Antibody variants against a polyketide cyclase

A phenylalanine sits in a surface loop of a polyketide cyclase from the Bacteroidota/Chlorobiota group, offering an oily ring just two residues from a charged glutamate. That patch and its surroundings were the target for a series of antibody Fv mutants. Every structure and binding change here came from a computer prediction, and none was measured.

The target sequence: MWTTEVSRKTTATKEQIWKLWADVPNWNVWDAEVETSELFGQFQTGTKGILKPAGGPKTKFEMTECTKFKSFTDRSFLPLCKMDFIHTMTETKDGLEITHKVVMTGFMTFLFSKIIGSKIKSGLPIAVEKLIKIAEKN

The starting antibody: VH: EVQLVQSGAEVKKPGSSVKVSCKASGYTFLSAFIHWVRQAPGQGLEWIGEIYPDNGYTKYNQKFKDRATLTVDKSTSTAYMELSSLRSEDTAVYYCARRELLDGGKAFDVWGQGTLVTVSS VL: DIQMTQSPSSVSASVGDRVTITCKASQSVYKNLAWYQQKPGKSPKLLIYKVGNLASGVPSRFSDSGSGTDFTLTISSLQPEDFATYFCQQSFTGTYTFGGGTKVEIK

Antibody residues are labelled HC for heavy chain or LC for light chain, and unlabelled residues belong to the target. Numbering runs sequentially along each chain. Each mutant was built on and compared with the baseline, meaning the best design so far.

In the starting model, HC F33, HC Y52 and HC L101 gathered around that phenylalanine, F40, while HC R99 formed a salt bridge with E38 on the adjoining strand. LC Y30 and LC F92 rested against V29 on a helix.

The first replacement, Y to K at LC position 30, was likely a major setback. The tyrosine, in CDR-L1, had covered V29, and with lysine the antibody could not be placed reliably. A flexible, charged side chain was probably a poor substitute for a broad ring against this nonpolar surface.

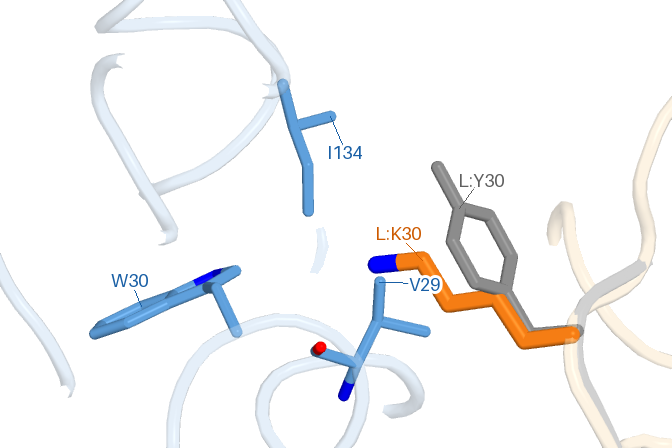
Y to K at LC position 30, laid onto the baseline pose, with the old side chain gray, the new one orange and target V29, W30 and I134 blue. These views use one predicted model apiece and draw its polar contacts as dashes; a bond that most other predictions lack is treated as absent in the text.

Predicted binding with N to L at LC position 32 worsened. This CDR-L1 asparagine had only grazed N26 and V29, and the mutant gave no trustworthy pose. Such faint contacts explained little, although leucine would have no way to hydrogen bond with the nearby N26.

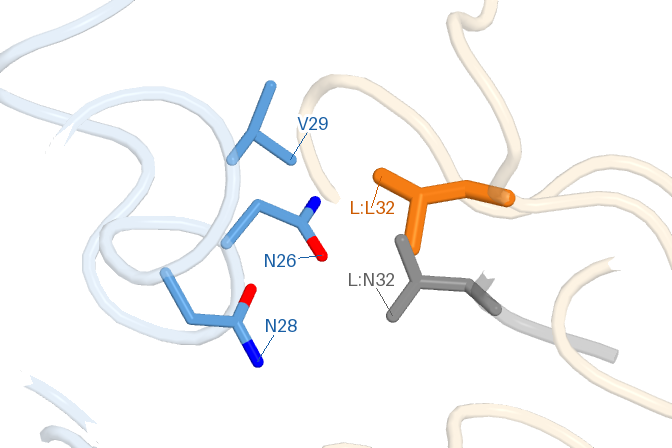
N to L at LC position 32, near target N26, N28 and V29.

The mutant combining N to L at HC position 55 with Y to Q at HC position 57 showed a large loss in computed affinity. In CDR-H2, the asparagine had hydrogen bonded to the F40 backbone and the tyrosine had lain against G41. No dependable complex emerged, and neither replacement could be blamed separately.

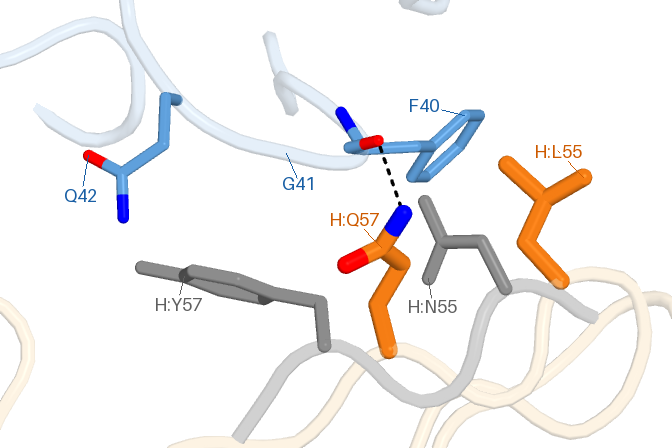
N to L at HC position 55 and Y to Q at HC position 57, near target F40, G41 and Q42.

The takeaway for Y to G at HC position 57 was that predicted binding improved. Glycine gave up the ring's packing on G41 and merely brushed the loop, but the neighboring HC T58 backbone gained a hydrogen bond to Q42. LC N32 and the LC S91 backbone also bonded to N26, while the bonds from HC K106 to P25 and LC F92 to N26 disappeared. Removing the bulky ring may have let the antibody settle more comfortably. This mutant became the baseline.

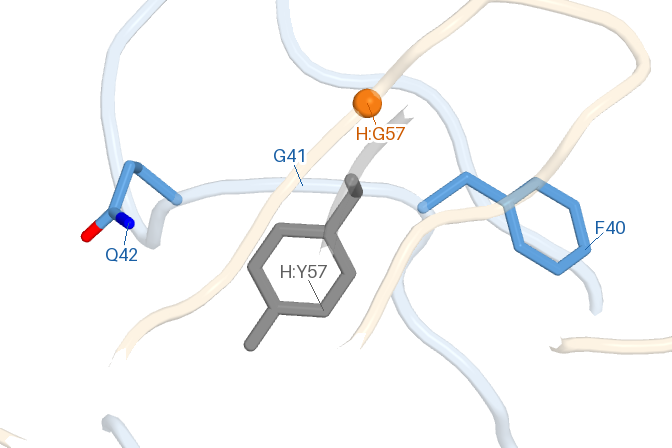
Y to G at HC position 57, near target F40, G41 and Q42.

As for Y to L at LC position 30 with T to Y at LC position 93, the antibody was predicted to bind about as well as before. Leucine kept the contact with V29 but lost the old tyrosine's reach to I134. In CDR-L3, the new tyrosine added L20 to the existing K19 contact and preserved a backbone bond to D23. A loss and a gain may have cancelled, and the baseline stayed.

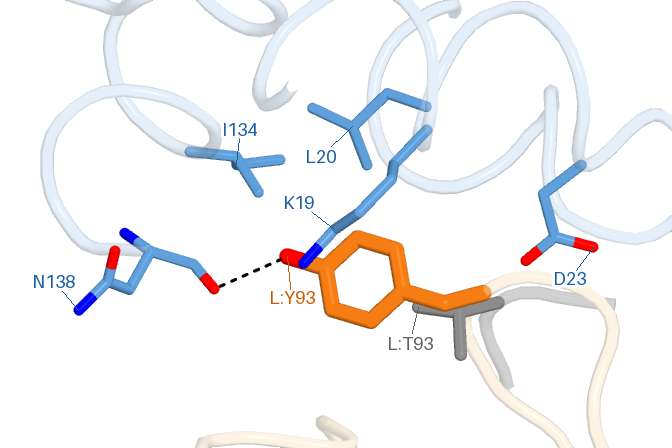
T to Y at LC position 93, near target K19, L20, D23, I134 and N138.

Swapped into the baseline, Y to F at HC position 52 and T to L at LC position 93 greatly boosted modelled binding. Both kept their partners: HC F52 lay against F40, and LC L93 against K19 with its backbone bonded to D23. Elsewhere, the HC L102 backbone gained a hydrogen bond to E38, and HC K106 recovered its bond to P25. Each replacement removed a hydroxyl, which might suit packing against a ring or a lysine's carbon stem, though their shares were not separated. Both were carried forward.

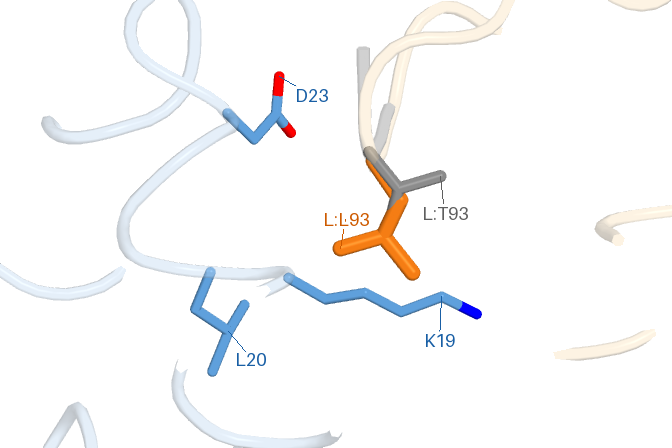
T to L at LC position 93, near target K19, L20 and D23.

F to L at HC position 33 was likely a severe setback. The CDR-H1 phenylalanine had pressed against F40, whereas leucine only skimmed E38. The hydrogen bonds from HC L102 to E38 and HC K106 to P25 vanished too. Being hydrophobic was apparently not enough without the ring's reach and flat shape.

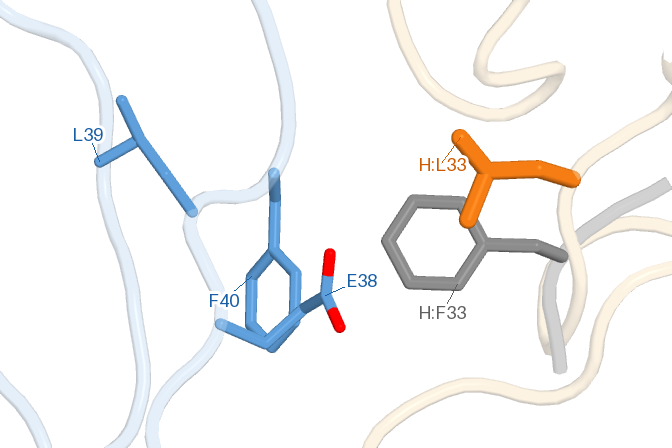
F to L at HC position 33, near target E38, L39 and F40.

Computed binding with K to T at HC position 106 and G to N at LC position 94 worsened. In CDR-H3, threonine still touched P25 but lost the lysine's bond to that backbone and its packing on N26. The asparagine bonded to the A22 backbone in place of glycine's bond to D23. Although LC L93 picked up L20, HC T58 let go of Q42 and HC L102 of T36 and S37, suggesting a poor trade for the heavy chain.

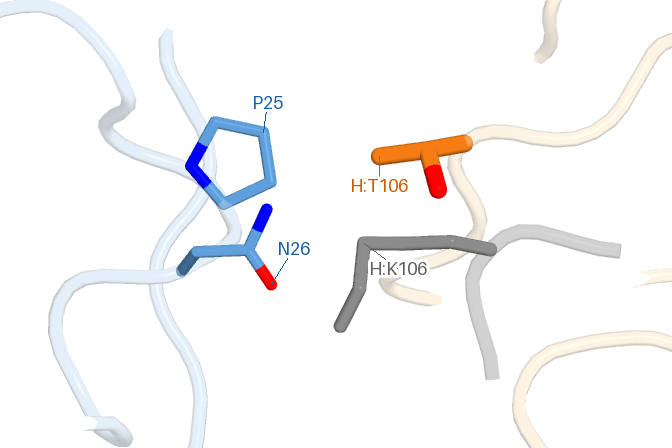
K to T at HC position 106, near target P25 and N26.

The mutant with K to H at HC position 59 and N to H at LC position 32 showed a steep loss in predicted affinity. The lysine had scarcely reached Q42, while the asparagine had hydrogen bonded to N26. Crowding by an imidazole ring beside N26 was one possible cause, but with two replacements and no reliable pose, that remained a guess.

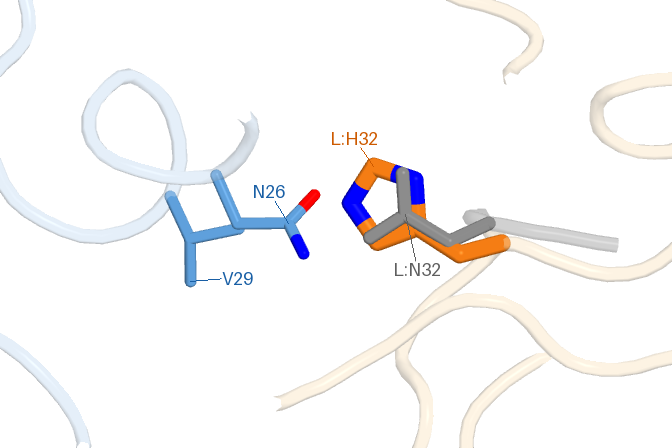
N to H at LC position 32, near target N26 and V29.

For L to I at HC position 102 with K to G at HC position 106, the takeaway was that modelled binding deteriorated sharply. The CDR-H3 leucine had nestled among T36, S37, E38, I50 and K58, but isoleucine managed only a glancing touch on K58. Glycine lost the lysine's hold on P25 and N26, and HC F33 came off F40. Isoleucine branches closer to the backbone and may have fitted badly, though the missing lysine could also have mattered.

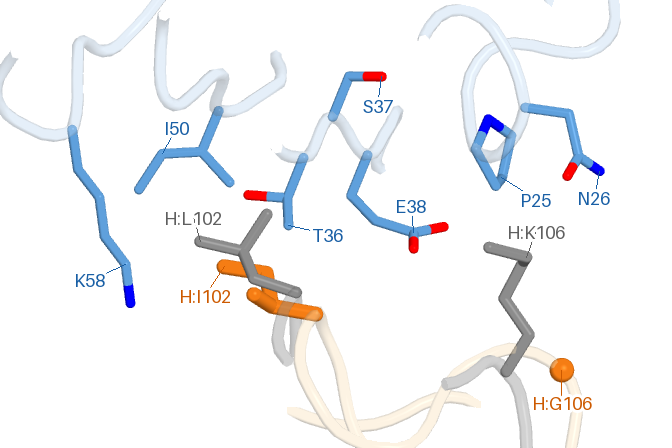
L to I at HC position 102 and K to G at HC position 106, near target P25, N26, T36, S37, E38, I50 and K58.

As for F to V at HC position 33 with N to S at LC position 32, the antibody ended up with far worse predicted binding. Serine preserved the hydrogen bond to N26, but valine lost F40 and found no stable partner. The antibody shifted, gaining contacts that included a salt bridge from HC D103 to K58, while HC L102 lost much of its grip on the strand. This again suggested a need for the ring at HC position 33.

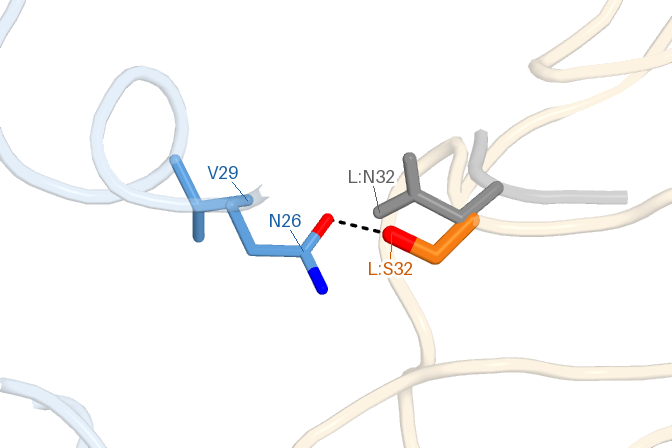
N to S at LC position 32, near target N26 and V29.

Introduced into the baseline, F to V at HC position 52 and D to H at HC position 103 badly impaired computed binding. Valine still touched F40 and added G41. Histidine removed a negative charge near E35 but made no lasting contact. Meanwhile HC L102 lost E38 and HC K106 lost N26, so any electrostatic relief seems to have been outweighed by a looser CDR-H3 fit.

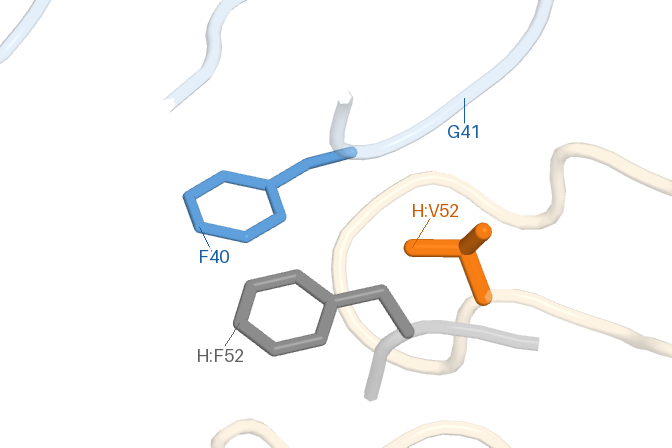
F to V at HC position 52, near target F40 and G41.

E to K at HC position 100 together with G to H at LC position 94 was likely an improvement. Histidine retained the backbone bond to D23 and added packing on P25, although HC K106 lost its hydrogen bond there. HC position 100 hardly touched E38 before or after, but a positive charge may suit that acidic neighborhood better. Either the charge or the ring against proline could have helped, and both entered the baseline.

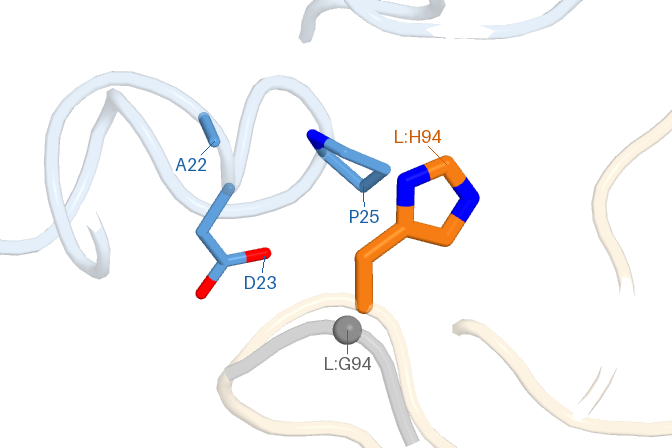
G to H at LC position 94, near target A22, D23 and P25.

Predicted binding with H to K at LC position 94 worsened. The backbone bond to D23 survived, but lysine lay along A22 and D23 and left P25 behind. This single replacement suggested that the histidine's contact was useful, in keeping with how well aromatic rings stack on proline.

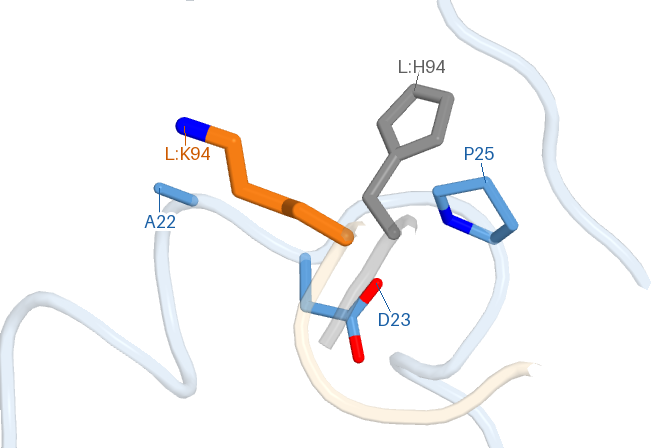
H to K at LC position 94, near target A22, D23 and P25.

The mutant with N to G at HC position 55 showed essentially no change in computed affinity. The hydrogen bond to the F40 backbone went, and glycine formed nothing steady in its place. That bond may have been worth little more than one to water. The baseline kept its asparagine.

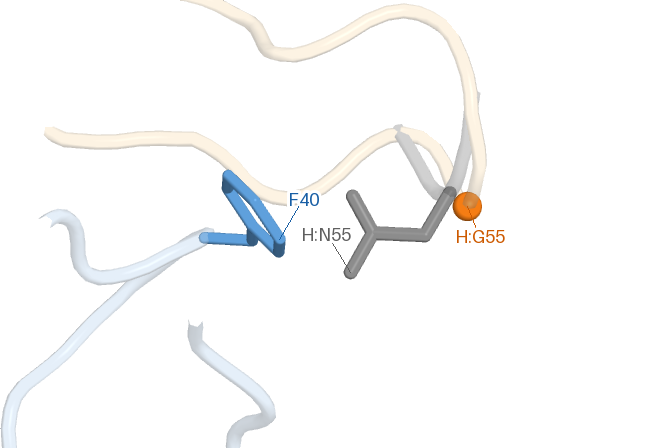
N to G at HC position 55, near target F40.

The takeaway for F to K at HC position 33 with R to N at HC position 99 was that predicted binding deteriorated greatly. Lysine formed a salt bridge with E38, bonded to the L39 backbone and still touched F40. However, the short asparagine lost the arginine's salt bridge, and HC L102 lost both its packing and its bond to E38. The relocated charge apparently could not make up for the original arrangement of ring and arginine.

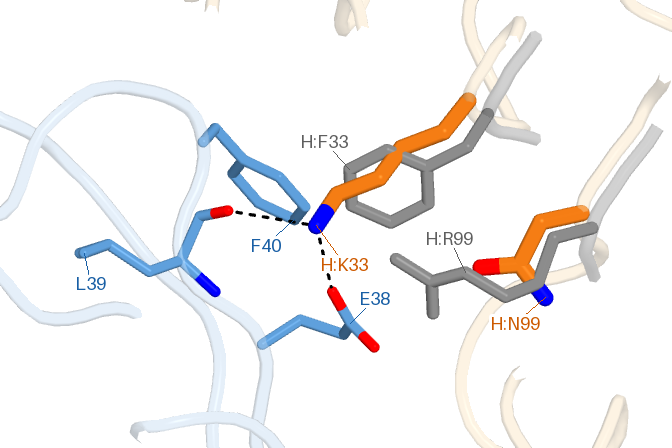
F to K at HC position 33 and R to N at HC position 99, near target E38, L39 and F40.

As for N to D at HC position 55 with L to T at HC position 102, the antibody was expected to bind far worse. In a shifted pose, aspartate traded the F40 backbone for bonds to Q42 and Q44, and HC K106 paired with D23. Threonine held none of the leucine's contacts, and HC F33 left E38 and F40. The new polar contacts seemed a poor exchange for the lost hydrophobic packing.

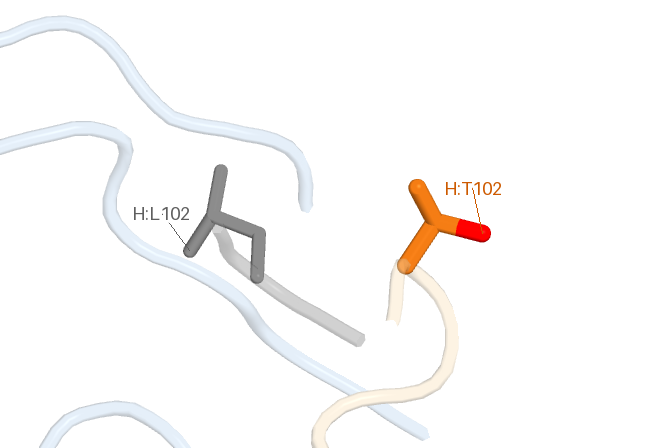
L to T at HC position 102, with the old antibody laid onto the new pose and no target residue close enough to draw.

The best design overall had a confidently modelled interface and far better predicted binding than the start. It carried Y to F at position 52, Y to G at position 57 and E to K at position 100 in the HC, with T to L at position 93 and G to H at position 94 in the LC.

Its sequence: VH: EVQLVQSGAEVKKPGSSVKVSCKASGYTFLSAFIHWVRQAPGQGLEWIGEIFPDNGGTKYNQKFKDRATLTVDKSTSTAYMELSSLRSEDTAVYYCARRKLLDGGKAFDVWGQGTLVTVSS VL: DIQMTQSPSSVSASVGDRVTITCKASQSVYKNLAWYQQKPGKSPKLLIYKVGNLASGVPSRFSDSGSGTDFTLTISSLQPEDFATYFCQQSFLHTYTFGGGTKVEIK

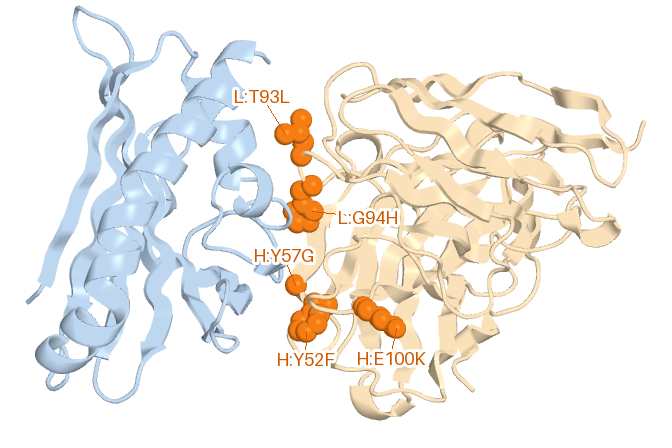
The final complex, with the target pale blue, the antibody pale orange and side chains that differ from the start as orange spheres.

Against this target, the predictions favored a hydrophobic collar around F40, built from phenylalanines at HC positions 33 and 52 alongside HC L101. They favored leucine at HC position 102 across the strand from T36 to E38, and positive charge near E38, with HC R99 making the salt bridge. Glycine beat tyrosine at HC position 57, while the side chain at HC position 55 appeared dispensable.

Across the rest of the site, they favored a ring or other nonpolar side chain at LC position 30 against V29, a small hydrogen bonding residue at LC position 32 for N26, leucine at LC position 93 against K19, and LC H94 and HC K106 at P25. Several of these preferences rested on paired replacements, as did the case against branching near the backbone at HC positions 52 and 102. The clearest things to avoid were lysine at LC position 30 or 94, leucine at LC position 32, and giving up the ring at HC position 33.